The binder covers a patch of phosphoglycerate mutase 2, a cofactor-independent enzyme from Acholeplasmataceae, where a helix lies beside the strands of a sheet. Tyrosines and a proline offer surfaces to pack against, with charged side chains scattered around them.

The target sequence is: MIIGLVRHGQTDFNKKGIIQGHIDNPLNKEGINQVKKLGIHLKQYDKSWDYIGYTPLKRAYESATILNSFLNIKLSFAYKKLIERDFGPFDGKDVSVVKDIFKQKDYKVEGFENDSLLLERVKNALFELNQKYTDKKVLFVCHSHVIKSALILVDPKTYSFMNYYVSNSSIYYFDISESTIKFIKKIDLE

The starting design, a 63-residue minibinder, is: MKEAVREFMKSPEFQEHYREVKASGQPLENELVHKLIKFAVANELDLMEQELRALVREFLASQ

Predicted structure:
């Protein structure tokens, strides 16, 4: 399976530097415009997709809806196993308050999905999707820490949760086979 | 699986959401589809988005 993992467009919490996790914020105006820009680019340079998927969070659904207004992909699906990291007690907190905590590898707090749990969930989700969509091309709208997880699964020496940035409305291409995840390329129009 | 979604669309939760979205001027069809997506995911209903959108259109036609 070839999968293009898209980070949803900007929300007001992204703009304010507030942790949202499973808080169901909509796209803001800038986020809508970011996703339209990606949609125009994909329509011109990479328009052929078998499926469009998204997580059940509103910002991912809205981003997928905007992208599909440009791409007209006939088959669309919701998939919860690529939902954003569960930040548990940190939802609604300013990122500056918890940034030193997130520098700790595999930080463990009740209700917080630590790095090991997140990496295992994303790994299993990508292989599950490959079993269902073998040899298909899938455009999938998800979240920052999901894309970082996919990158870390490919190269844990190069990528980490704290020292790598995934822009809103960027797309990361992966080749998922039966037992391997390969990073192909990214497109970031910002 | 569709009957479970139709029954949810009769619920106070869905009907209240419909009234709120309609009053807000937000994209009515897409907002209702999203509400059904969350319901379908929470209840592990294997329905495509197109099927949920058809149910939303059926509901709106009956209003």
């Amino acid at each position: 399976m070839i999968i293009g993992l898209v980070r949803h467009g900007q929300t007001d919490f992204n703009k304010k530097g507030i942790i949202q996790g499973h808080i169901d914020n909509p796209l803001n105006k800038e986020g809508i415009n970011q996703v339209k820009k990606l949609g125009i680019h994909l329509k011109q340079y990479d328009k052929s997709w078998d499926y469009i998927g998204y997580t059940p969070l509103k910002r991912a659904y809205e981003s997928a809806t905007i992208l599909n207004s440009f791409l007209n992909i006939k088959l669309s699906f919701a998939y919860k196993k690529l939902i954003e990291r569960d930040f548990g007690p940190f939802d609604g907190k300013d990122v500056s308050v918890v940034k030193d905590i997130f520098k700790q590898k595999d930080y463990k707090v009740e209700g917080f999905e630590n790095d090991s749990l997140l990496l295992e969930r994303v790994k299993n989700a990508l292989f599950e999707l490959n079993q269902k969509y073998t040899d298909k091309k899938v455009l999938f709208v998800c979240h920052s820490h999901v894309i970082k997880s996919a990158l870390i699964l490919v190269d844990p020496k190069t990528y980490s949760f704290m020292n790598y940035y995934v822009s809103n409305s960027s797309i990361y291409y992966f080749d998922i086979s039966e037992s391997t995840i390969k990073f192909i390329k990214k497109i970031d129009l910002e | 699986m569709k009957e479970a979604v139709r029954e949810f669309m009769k619920s106070p939760e869905f009907q209240e959401h419909y009234r709120e979205v309609k009053a807000s001027g937000q994209p009515l069809e897409n907002e209702l589809v999203h509400k059904l997506i969350k319901f379908a995911v929470a209840n592990e209903l294997d329905l495509m988005e197109q099927e949920l959108r058809a149910l939303v259109r059926e509901f709106l036609a009956s209003q």

All structures here are predictions, and every change in binding is a computer's assessment of them, with nothing measured. Edited positions always belong to the binder, which starts out meeting the target mainly through its third and fourth helices.

What does E to D at position 44 do in the first round? Predicted binding is improved, and the edit is carried forward. In this binder loop, E44 has no steady contact with the target, while D44 forms a salt bridge with the target's K80. The charge is the same, so the shorter side chain probably just places it better.

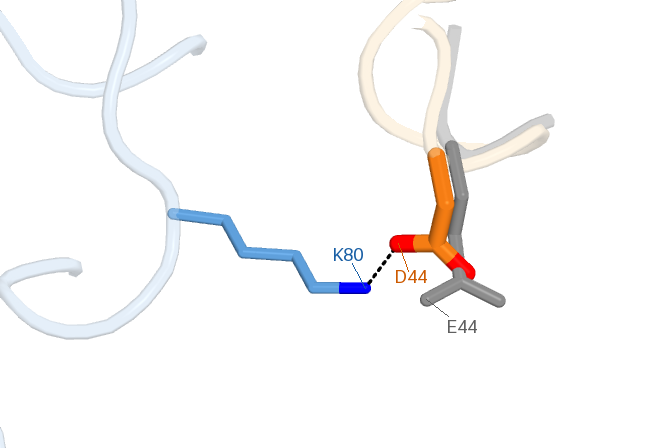
E to D at position 44 beside the target's K80, with the old side chain in gray, the new one in orange and target residues in blue. In every panel, a dashed line is a polar contact in that particular model; a bond that most other predictions lack is treated as absent in the text.

What about V to L at position 41, M to I at 48 and E to D at 49? Predicted binding is sharply reduced, and the binder can no longer be placed with confidence. In the best design so far, V41 rests on the target's P56 and K80, M48 lies along its L75, S76 and F77, and E49 hydrogen-bonds to its Y54 and, backbone to backbone, to its S76. Even conservative edits alter bulk, branching and reach, and any of these could be responsible.

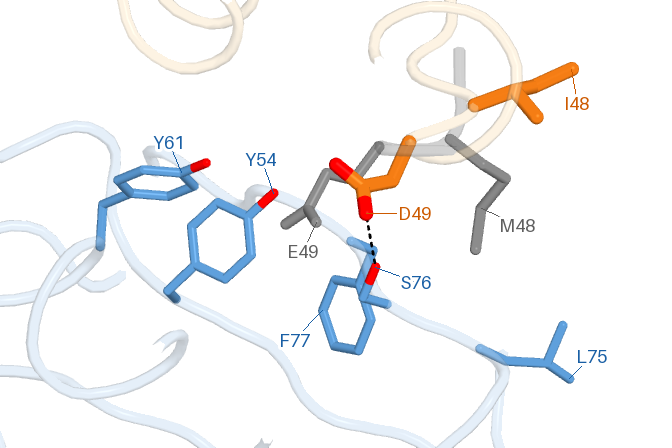
E to D at position 49 and M to I at 48, with the target's Y54, Y61, L75, S76 and F77.

How does the design take H to F at position 34, K to F at 38 and Q to E at 50? Predicted binding is greatly reduced, with no reliable docking. Q50 only grazes the target here, but H34 hydrogen-bonds to the backbone of the target's P56, and K38 pairs with its D24. Phenylalanine's side chain can do neither job, which may contribute.

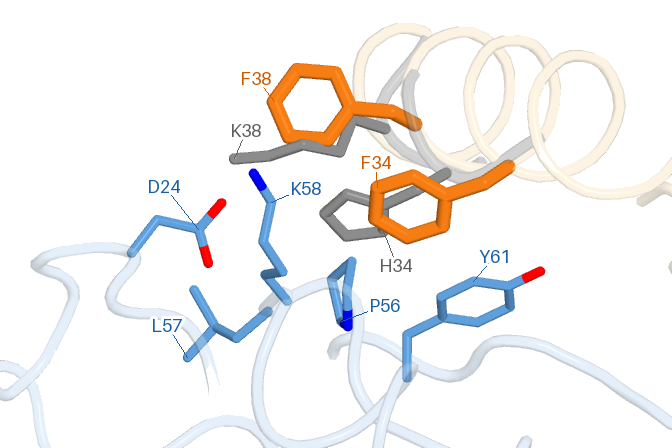
H to F at position 34 and K to F at 38, with the target's D24, P56, L57, K58 and Y61.

What follows from I to D at position 37 and D to Q at 44? The result is a large reduction in predicted binding and an uncertain placement. I37, on the third helix, packs against the target's Y54, P56 and Y61, where burying a charge would likely be costly. Glutamine also removes the charge that pairs with the target's K80, so the effects cannot be separated.

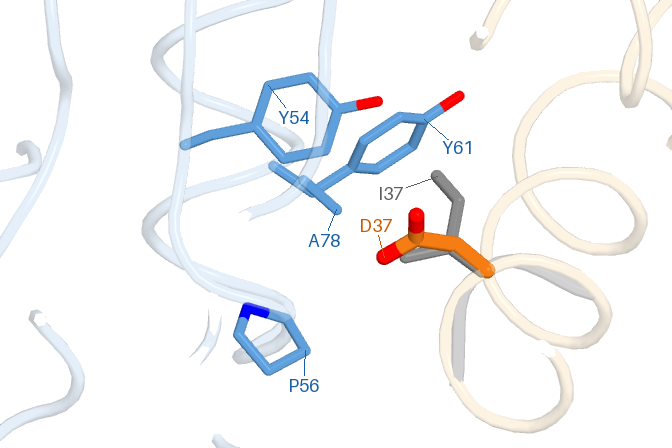
I to D at position 37, overlaid on the earlier pose, with the target's Y54, P56, Y61 and A78.

What happens with P to K at position 12, H to Y at 34 and D to E at 46? Predicted binding is improved, and all three edits stay. Y34 preserves histidine's hydrogen bond to the target's P56 backbone and its packing on K58 and Y61. It adds hydrogen bonds to D24 and the K58 backbone, and packs on P56 and L57.

Nearby, the binder's N30 gains a backbone hydrogen bond with the target's Y61, and its K38 engages P56 as I37 slips off that proline. Position 46 bridges to the target's K132 with either acid, and position 12 has no steady contact either way. Tyrosine is a plausible source of the gain, though it is not tested alone.

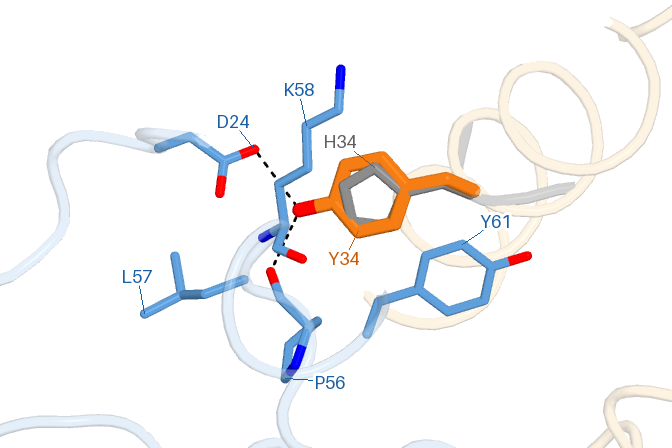
H to Y at position 34, with the target's D24, P56, L57, K58 and Y61.

How does V to Y at position 33 fare? Predicted binding is strongly reduced. Like valine, Y33 packs on the target's Y61, and it adds a hydrogen bond to Y54, while the binder's E49 gains one to S76. However, the binder's M48 loses its packing on the target's Y51, L75 and S76. The larger ring may shift the binder enough to unseat that loop.

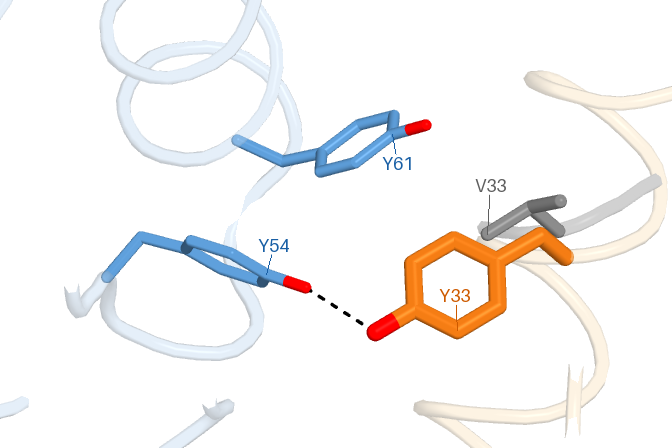
V to Y at position 33, with the target's Y54 and Y61.

What comes of E to D at position 31 and K to R at 38? Predicted binding is reduced. D31 keeps the salt bridge with the target's K58 and no longer sits close to the like charge of its E62. R38 retains lysine's contacts with the target's P56 and makes a salt bridge with D24. These contacts look favorable and do not explain the loss.

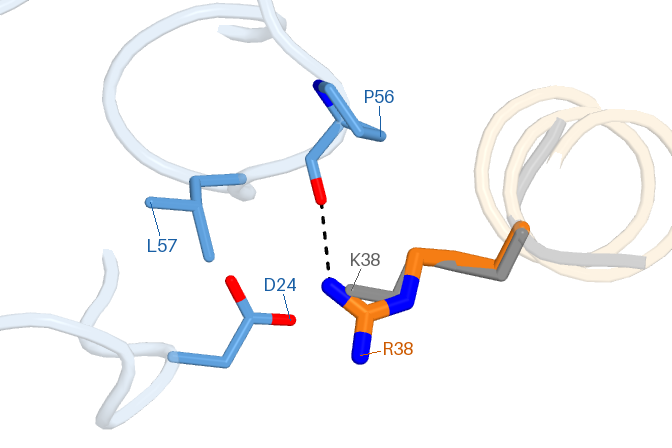
K to R at position 38, with the target's D24, P56 and L57.

And N to Y at position 30 with Y to L at 34? Predicted binding is heavily reduced, and no dependable arrangement emerges. Leucine lacks the ring and hydroxyl with which Y34 engages the target around D24 and P56. A bulky residue at 30 could also disturb the backbone hydrogen bond to the target's Y61.

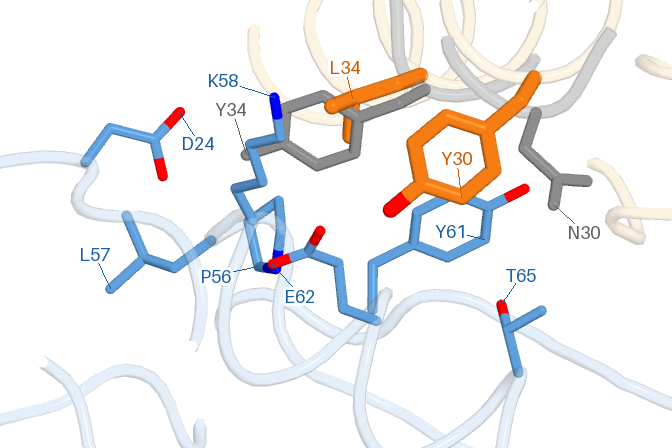
Y to L at position 34 and N to Y at 30, with the target's D24, P56, L57, K58, Y61, E62 and T65.

What is the effect of Q to R at position 50 and R to A at 53, both on the fourth helix? This round reduces predicted binding. Q50 hydrogen-bonds to the backbone of the target's K74, whereas R50 merely brushes L75. Alanine gives up R53's hydrogen bond to the target's Y61. Although the binder's E49 gains a hydrogen bond to the target's S76, its E46 loses K132 and its M48 loses Y51 and L75, suggesting that this whole edge loosens.

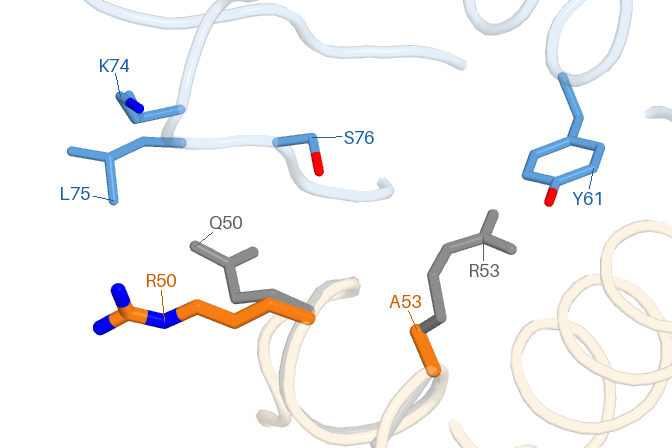
Q to R at position 50 and R to A at 53, with the target's Y61, K74, L75 and S76.

Where do A to K at position 4 and V to A at 41 lead? They improve predicted binding and join the best design so far. Position 4, on the first helix, has no steady target contact before or after. A41 still packs on the target's P56 and K80 and adds a backbone hydrogen bond with K80, while the binder's I37 regains P56. The smaller side chain may let the helix settle closer, though a contribution from K4 cannot be excluded.

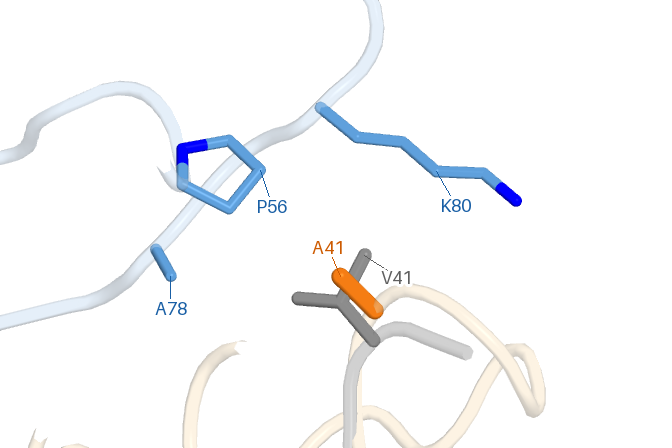
V to A at position 41, with the target's P56, A78 and K80.

What does E to L at position 46 bring? Predicted binding is reduced by a wide margin. E46 forms a salt bridge with the target's K132, and leucine finds no steady contact in its place. As the only edit in this round, it points to real value in an acidic side chain on this part of the loop.

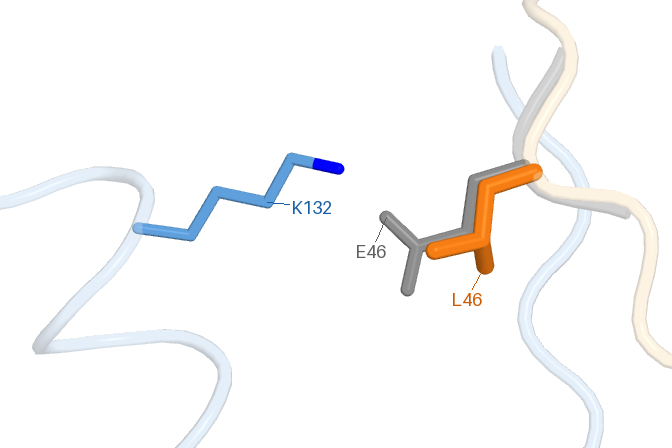
E to L at position 46, with the target's K132.

How do E to H at position 31 and Y to L at 34 work out? Predicted binding is much reduced, leaving the binder's position unresolved. Histidine removes the acid that pairs with the target's K58, and leucine cannot make tyrosine's side-chain hydrogen bonds. Both designs containing L34 lose their placement, but each carries another edit too.

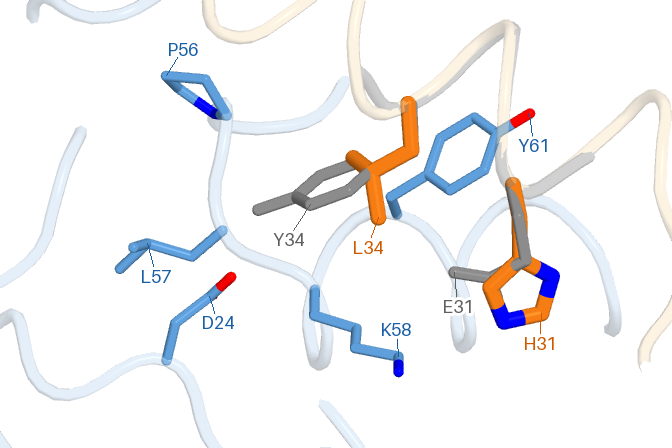
Y to L at position 34 and E to H at 31, with the target's D24, P56, L57, K58 and Y61.

What about Y to F at position 34 and M to Y at 48? Predicted binding is reduced. F34 still packs on the target's P56, L57, K58 and Y61, but the hydrogen bonds and the contact with D24 disappear. Y48 touches the target's Y51 and F77 while losing L75 and S76. Both the missing hydroxyl and the loss of methionine's flexibility could matter.

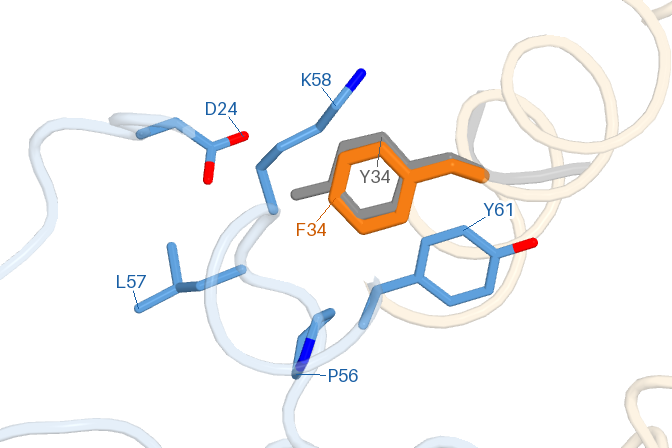
Y to F at position 34, with the target's D24, P56, L57, K58 and Y61.

How does the interface respond to A to F at position 41? A steep reduction in predicted binding follows. F41 packs on the target's A78 as well as P56 and K80, but the backbone hydrogen bond with K80 is gone. The binder's I37, E46 and M48 also lose the target's P56, K132 and Y51, respectively. The ring appears to wedge the surfaces apart.

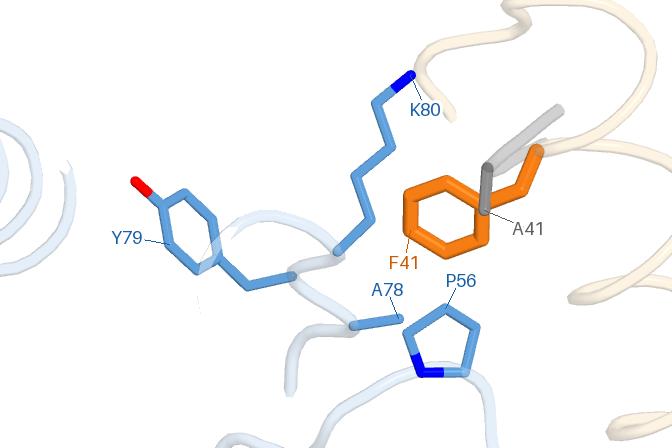
A to F at position 41, with the target's P56, A78, Y79 and K80.

What happens with Y to M at position 34 and A to G at 41? Predicted binding is severely reduced, and the complex has no trustworthy pose. Methionine offers neither ring nor hydroxyl. Glycine removes the methyl group that rests against the target's P56 and K80, and may weaken the helix. Either edit could account for the result.

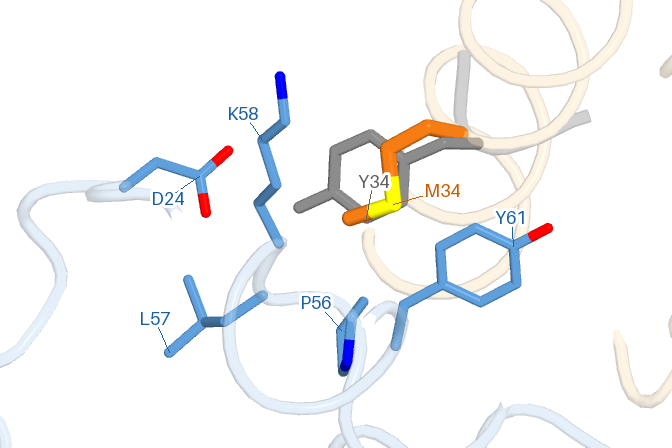
Y to M at position 34, with the target's D24, P56, L57, K58 and Y61.

The best design overall carries K4, K12, Y34, A41, D44 and E46. Its interface is confidently modelled, and its predicted binding is greatly improved over the start.

Its sequence is: MKEKVREFMKSKEFQEHYREVKASGQPLENELVYKLIKFAAANDLELMEQELRALVREFLASQ

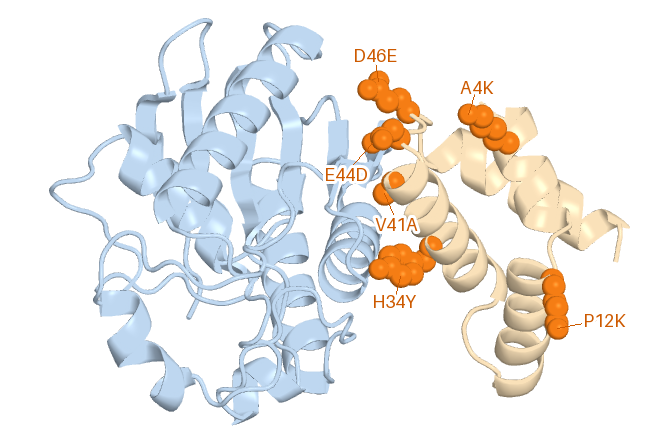
The final complex, with the target in pale blue, the binder in pale orange and side chains that differ from the start as orange spheres.

For this target, the predictions favor a close-fitting third helix. Tyrosine at binder position 34 combines ring packing with hydrogen bonds around the target's D24 and P56. Nonpolar V33 and I37 cover the target's Y61, and a small alanine at 41 fits against its P56 and K80. In the following loop, the predictions favor acids at 44 and 46, facing the target's K80 and K132, and a flexible methionine at 48 along its strands.

The binder's E31, K38, E49, Q50 and R53 supply the surrounding salt bridges and hydrogen bonds and look worth keeping, though they were only edited in combinations. The clearest things to avoid are large rings at 33 or 41 and loss of the charge at 46. With less certainty, the predictions also argue against a charge at 37 or giving up the tyrosine at 34.